# Fitting a nanobody to a spider's acetyl-coenzyme A synthetase

A protein surface that mixes exposed backbone, greasy side chains and charges of both signs poses an awkward problem: a binder must displace water while compensating the polar groups it covers. Here that surface belonged to acetyl-coenzyme A synthetase from Stegodyphus dumicola, possibly a single domain of it, and the binder was a nanobody. All structures and binding outcomes below were computed, not measured.

Target sequence: MQHPAVHEVAVVGAPDPLRGAKVKAYVVLQDGWEATETLVRELQQHAKRLTAPYKYPREIEFVHTLPKTFSGKVKRDILRKHAENGEGSWE

Starting nanobody: DVQLVESGGGVVQPGGSLRLSCVASGYPVRLLSVGWYRQAPGKEREKVAHISSGGQTKYADSAKGRFTISRDESKNTVYLQMNSLRPEDTAAYYCRASNVQTGGSYWGQGTLVTVSS

Structure prediction before any mutation:
Amino acid sequence: MQHPAVHEVAVVGAPDPLRGAKVKAYVVLQDGWEATETLVRELQQHAKRLTAPYKYPREIEFVHTLPKTFSGKVKRDILRKHAENGEGSWE
Amino acid sequence: DVQLVESGGGVVQPGGSLRLSCVASGYPVRLLSVGWYRQAPGKEREKVAHISSGGQTKYADSAKGRFTISRDESKNTVYLQMNSLRPEDTAAYYCRASNVQTGGSYWGQGTLVTVSS
Repeated sequence: MQHPAVHEVAVVGAPDPLRGAKVKAYVVLQDGWEATETLVRELQQHAKRLTAPYKYPREIEFVHTLPKTFSGKVKRDILRKHAENGEGSWE
Repeated sequence: DVQLVESGGGVVQPGGSLRLSCVASGYPVRLLSVGWYRQAPGKEREKVAHISSGGQTKYADSAKGRFTISRDESKNTVYLQMNSLRPEDTAAYYCRASNVQTGGSYWGQGTLVTVSS
């Protein structure tokens, strides 16, 4: 997801009552951007316009920082565990 | 380990206000996603408000316009300001935190809110 508001993003699969699974994005915003519902919708619409092989994120959570290995690789297993615990889901 | 302690519950009349506090220890609240939940007698626990570590807030339809979640990093505390309280808001209120760095989650022990005339 390439957007001026996005500093970093990681995308994982998350549980979804309707589909069994959904795409969830964890986004660290660039300085000066606010974590608003309007921005969530804008980022989702931006992702829909791309012809990338992955699906657009149905859920976006803004976070302060992403979990990373010592070498700087995003720990997606940790993000999947977090998404499975359901803290950020309203569906 | 993160420990959460709620306070600020009590008895108020309909139309009144309360501010609940959720104090975190053992980890900076800035790095946590925090939600407020409630459970009335005989009902399932429901989420009423949420603030992500990045500052994103969300509310249940029943809370929109009346409840405000906020965070004070200097006190390592998340608040739920509850205005225009109704008898149906009567419940035990719990905070829950999740840590995106570990995937772990933690519950507080709850604070009781009673809204009655």

Residues are numbered sequentially along each chain, not by an antibody scheme. Every substitution was in the nanobody, and each mutant was built on and compared with the incumbent, the best design up to that point.

## Mutant 1

Q56E+N99I was far less likely to bind, by the model. Q56 in CDR2 had hydrogen-bonded to the backbone of target I60 and F62, while N99 in CDR3 only grazed target H82. Glutamate cannot donate hydrogen bonds as glutamine does, a possible cause, but the mutant had no reliable placement to inspect.

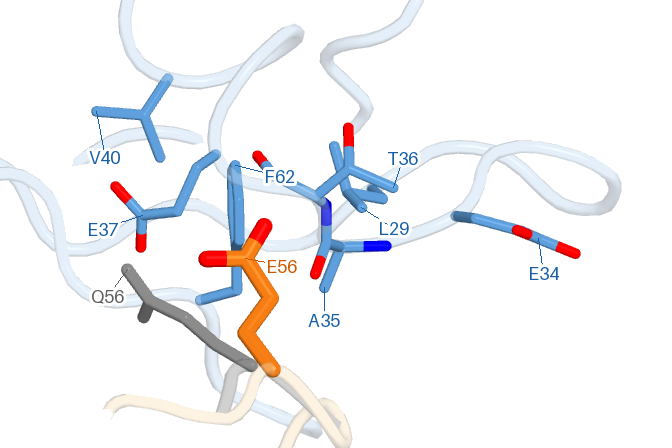
Q56E overlaid on the earlier pose near target E37, V40 and F62, with the old side chain gray, the new one orange and target residues blue. These views use one predicted model apiece and draw its polar contacts as dashes; a bond that most other predictions lack is treated as absent in the text.

## Mutant 2

The model rated N99D+V100I more likely to bind, and it became the incumbent. V100 in CDR3 had rested against target Y26 and H82; the larger isoleucine met target V63, P67, L79 and H82, plausibly filling this mostly hydrophobic patch better. D99 made no stable contact, and binder S33 lost its hydrogen bond to target E61. Neither substitution was tested alone.

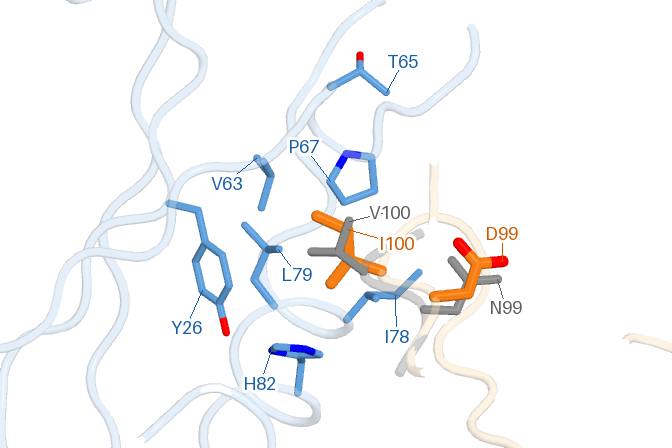
V100I and N99D beside target V63, P67, L79 and H82.

## Mutant 3

G54T+T102Y lowered the predicted chance of binding. G54 in CDR2 had paired backbone to backbone with target F62. Threonine still bonded to that backbone and added packing against target F62, V63 and H64, but binder S52 lost its bond to F62, suggesting a disturbed loop. Position 102 in CDR3 only brushed target I78 either way.

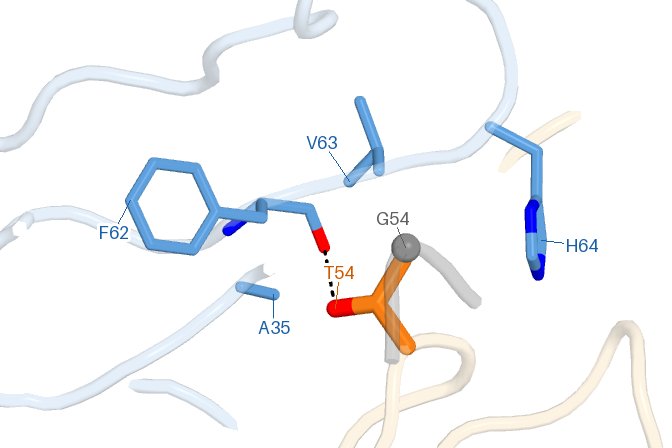
G54T near target F62, V63 and H64.

## Mutant 4

With S53I+Q56L, binding became much less likely in the model. Both CDR2 side chains had hydrogen-bonded to target backbone, S53 at H64 and Q56 at I60 and F62. I53 instead leaned on target V63 and H64, and L56 on target A35, T36, E37 and F62. Hydrocarbon contact apparently could not replace the bonds.

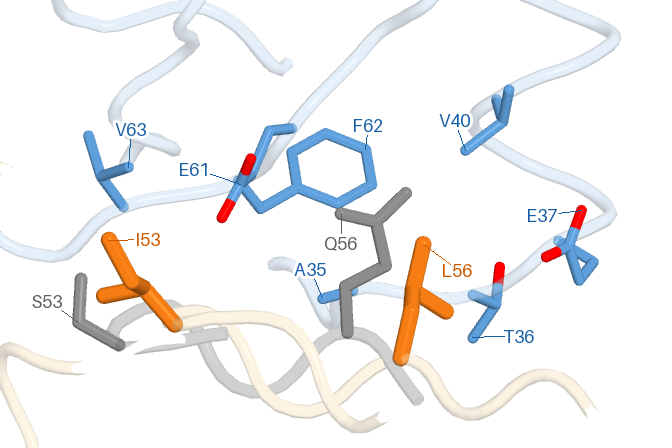
Q56L and S53I near target A35, E37, F62 and V63.

## Mutant 5

S53Y+I100F was also far less likely to bind, by the model, which could not place it with confidence. Aromatic rings replaced the serine bonded to target H64 and the isoleucine nestled against target V63 and L79. Either may have been too bulky.

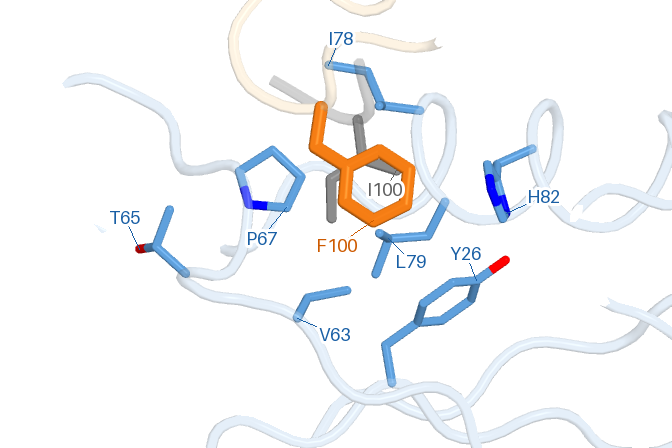
I100F among target Y26, V63, L79 and H82.

## Mutant 6

Predicted chances fell sharply for Y59D+S98G. Before and after, position 59 in CDR2 only skimmed target W90, and position 98 in CDR3 target H82 and E87. Those contacts explain little, though glycine may have loosened CDR3.

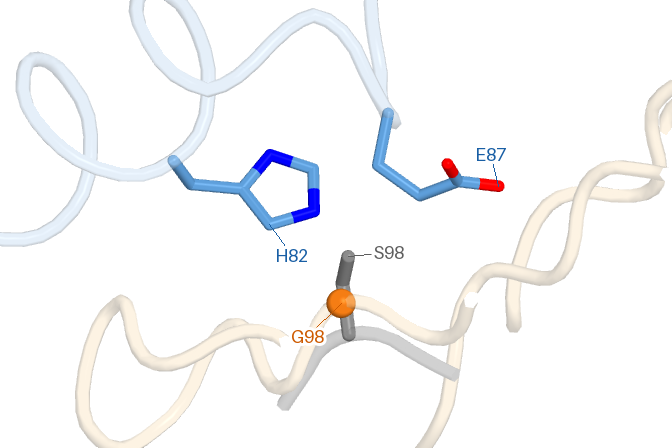
S98G beside target H82 and E87.

## Mutant 7

S33E+G103W came out much less likely to bind, with no dependable modelled complex. S33 in CDR1 had lain near target E61, and G103 in CDR3 near target I78. Repulsion between glutamates and crowding by tryptophan are both plausible.

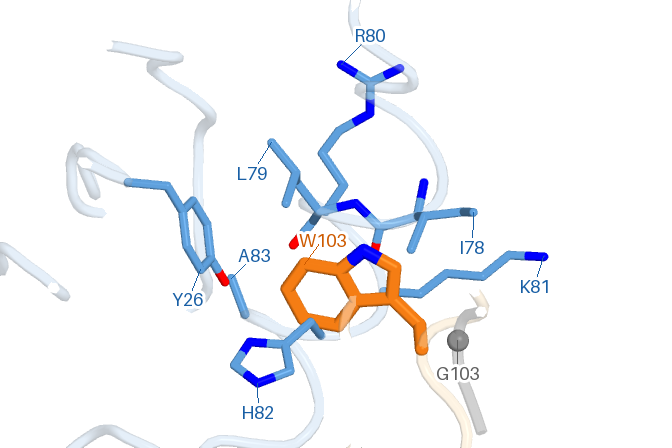
G103W overlaid on the earlier pose near target I78, K81 and H82.

## Mutant 8

S33Q+Y59L was about as likely to bind as the incumbent, by the model, and was not kept. Position 33 remained marginal to target E61 and H82, as did 59 to target W90. Both seemed to tolerate these neutral replacements.

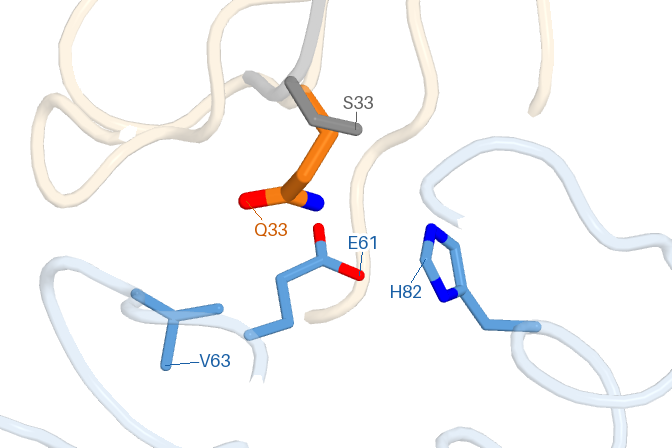
S33Q near target E61, V63 and H82.

## Mutant 9

The model found T57V+I100T far less likely to bind and offered no trustworthy pose. T57 in CDR2 had scarcely reached target E37, whereas I100 sat against target V63, P67, L79 and H82. A smaller, polar threonine on that patch is the likelier culprit, though it was not isolated.

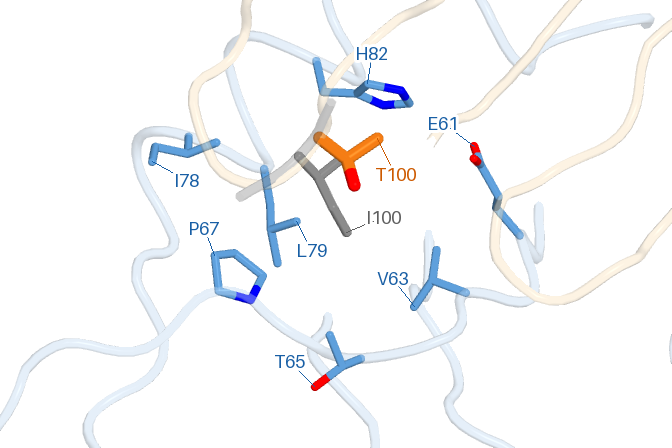
I100T overlaid on the earlier pose near target V63, P67, L79 and H82.

## Mutant 10

G55L+S98L raised the predicted likelihood of binding and became the incumbent. S98 had only grazed the target, but leucine settled against target H82 and N85, perhaps covering more of that helix. Binder I100 exchanged target P67 for Y26, and binder G103 gained a backbone hydrogen bond to target N85. L55 in CDR2 hardly met target A35, leaving its share unclear.

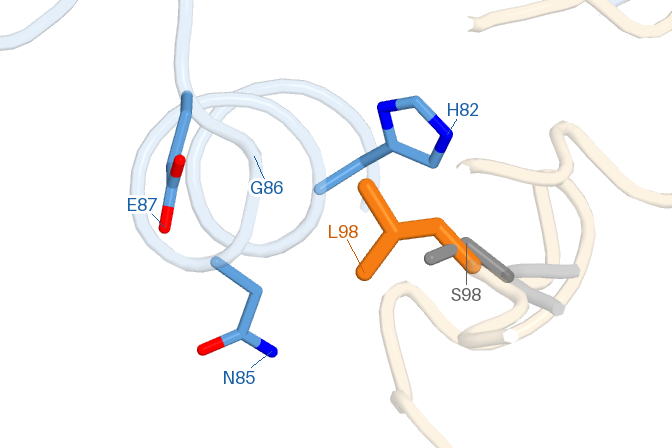
S98L beside target H82, N85 and E87.

## Mutant 11

For S53K+G104N, modelled binding was far less likely, and the pose was uncertain. A long lysine replaced the serine bonded to target H64's backbone, possibly spoiling that short link. G104 in CDR3 had only bordered target K81 and N85.

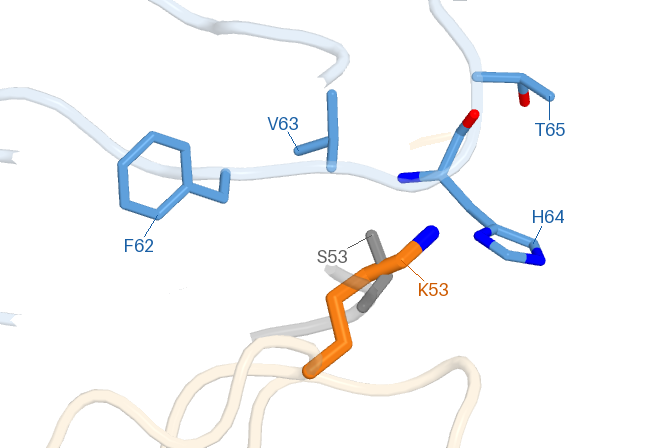
S53K near target F62, V63 and H64.

## Mutant 12

L31M+D99E was much less likely to bind, by the model. In CDR1, methionine pressed against target H64 and T65, which leucine had only brushed, while position 99 stayed marginal to target H82. The contacts do not account for the drop.

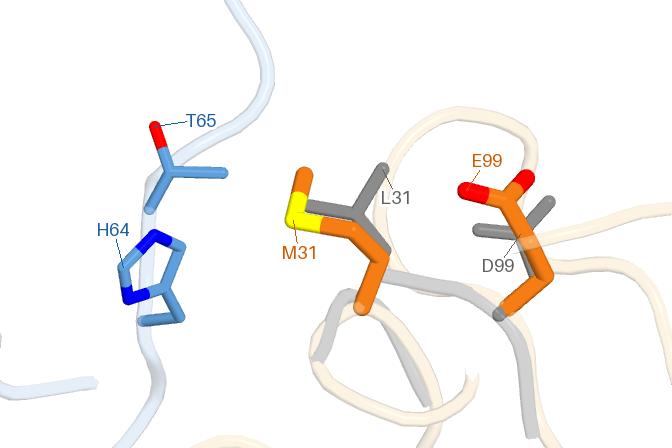
L31M and D99E, shown with target H64 and T65.

## Mutant 13

S33M+H50W left the predicted odds essentially unchanged, so the incumbent stayed. H50 in CDR2 had lain against target W90, and tryptophan reached target E61 as well. Position 33 remained peripheral. The larger ring seemed to fit, without evident benefit.

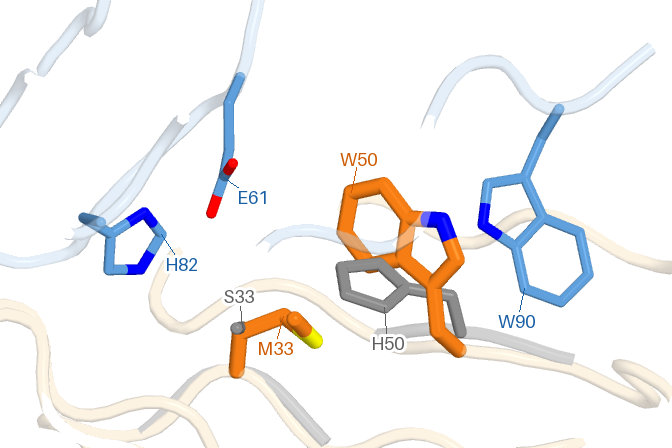
H50W and S33M near target E61, H82 and W90.

## Mutant 14

By the model, P28D+G104E was more likely to bind, and it took over as incumbent. Where G104 had merely bordered target K81, glutamate formed a salt bridge with it. D28 in CDR1, like the proline, had no stable target contact. The charge pair is the natural explanation, although the substitutions came together.

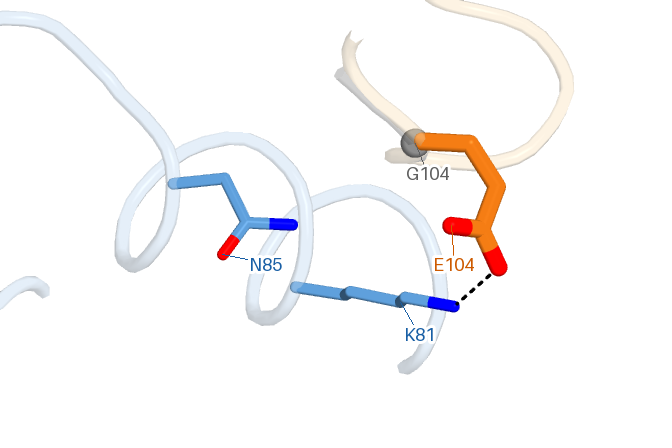
G104E beside target K81 and N85.

## Mutant 15

Q56E+E104R made binding less likely in the model. E56 still lay against target F62 but lost glutamine's hydrogen bonds to the backbone of target I60 and F62. R104 gave up the salt bridge, leaving a positive charge near target K81. Either loss could have mattered.

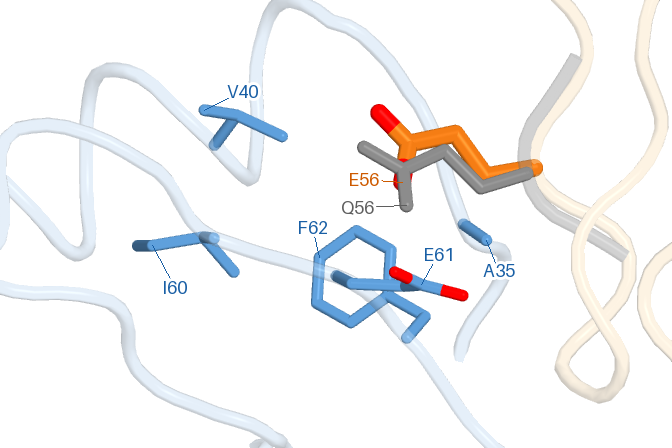
Q56E near target I60, E61 and F62.

## Mutant 16

The predicted chance of binding dropped steeply with D99Y+T102G, which had no credible placement. D99 had only skirted target H82, and T102 target I78 and K81. With so little contact to lose, altered CDR3 shape is one guess.

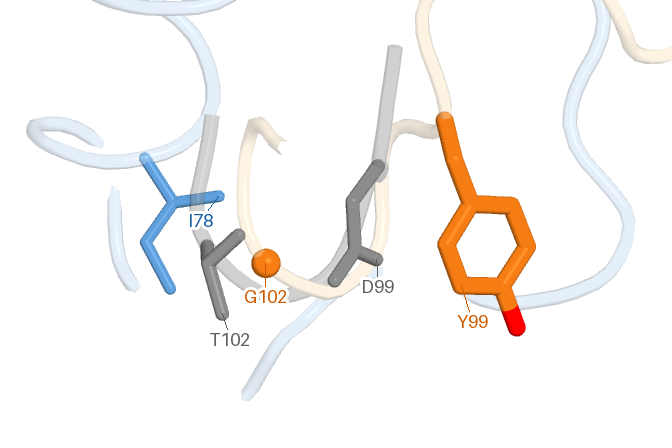
T102G and D99Y, shown with target I78.

## Mutant 17

G54F+L98G was far less likely to bind, by the model. Phenylalanine spread over target A35, F62, V63 and H64, but glycine's backbone pairing with F62 vanished. G98 surrendered leucine's packing against target H82 and N85. The new aromatic contact apparently could not offset these losses.

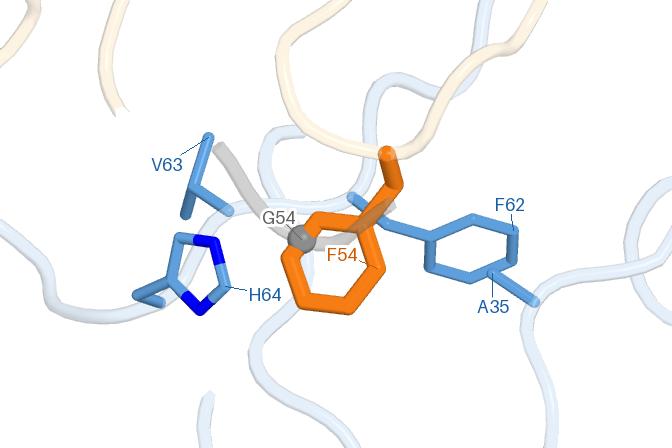
G54F among target A35, F62, V63 and H64.

## Mutant 18

The model judged R96K+G103Q less likely to bind. In CDR3, R96 and G103 had both hydrogen-bonded to target N85. K96 instead formed a salt bridge with target E87, and Q103 lay against target I78 and H82, while binder L98 lost its packing. The bonds to N85 and the leucine's contact may have been worth more.

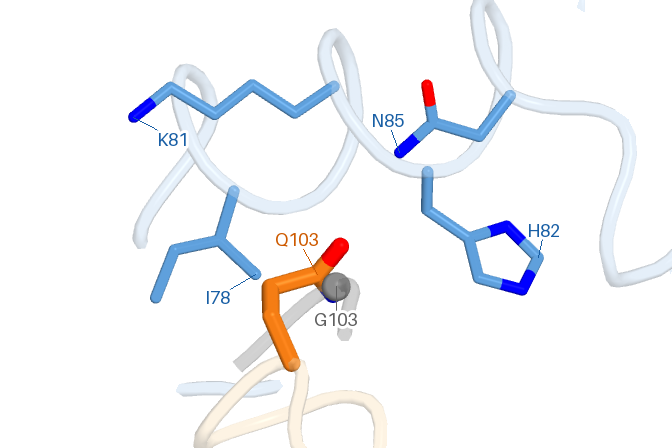
G103Q near target I78, K81, H82 and N85.

## What this target wants

The best design was mutant 14, carrying P28D, G55L, S98L, N99D, V100I and G104E. By the model, it was far more likely to bind than the starting nanobody, and its interface was confidently predicted.

Final nanobody: DVQLVESGGGVVQPGGSLRLSCVASGYDVRLLSVGWYRQAPGKEREKVAHISSGLQTKYADSAKGRFTISRDESKNTVYLQMNSLRPEDTAAYYCRALDIQTGESYWGQGTLVTVSS

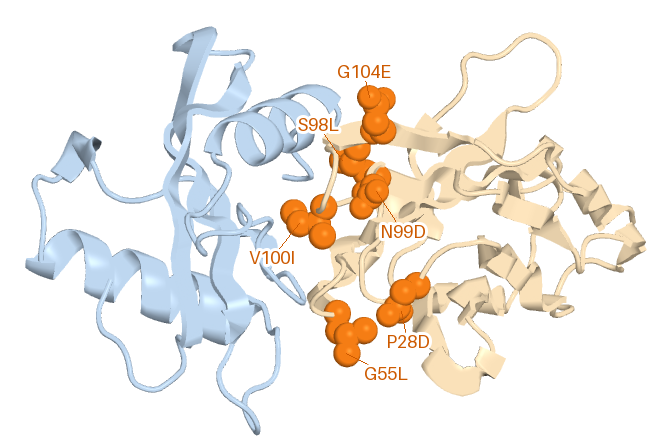
The final complex, with the target pale blue, the nanobody pale orange and side chains changed from the start as orange spheres.

Since substitutions came in pairs, single-position lessons remain inferences. In CDR2, the predictions favor small or hydrogen-bonding residues along the target's exposed backbone from I60 to H64: S52, S53, G54 and Q56. Mutants with bulkier or greasier residues at 53 or 54, or without glutamine at 56, fared worse even when they added packing. Binder K47, H50 and K58 covered target W90.

In CDR3, the predictions favor medium-sized aliphatic side chains: leucine at 98 against target H82 and N85, and isoleucine at 100 against target Y26, V63, L79 and H82. They also favor glutamate at 104 opposite target K81, with R96 and G103 bonded to target N85, and aspartate retained at 99 despite its scant contact. They argue against glycine at 98, phenylalanine or threonine at 100, a large side chain at 103 and a positive charge at 104.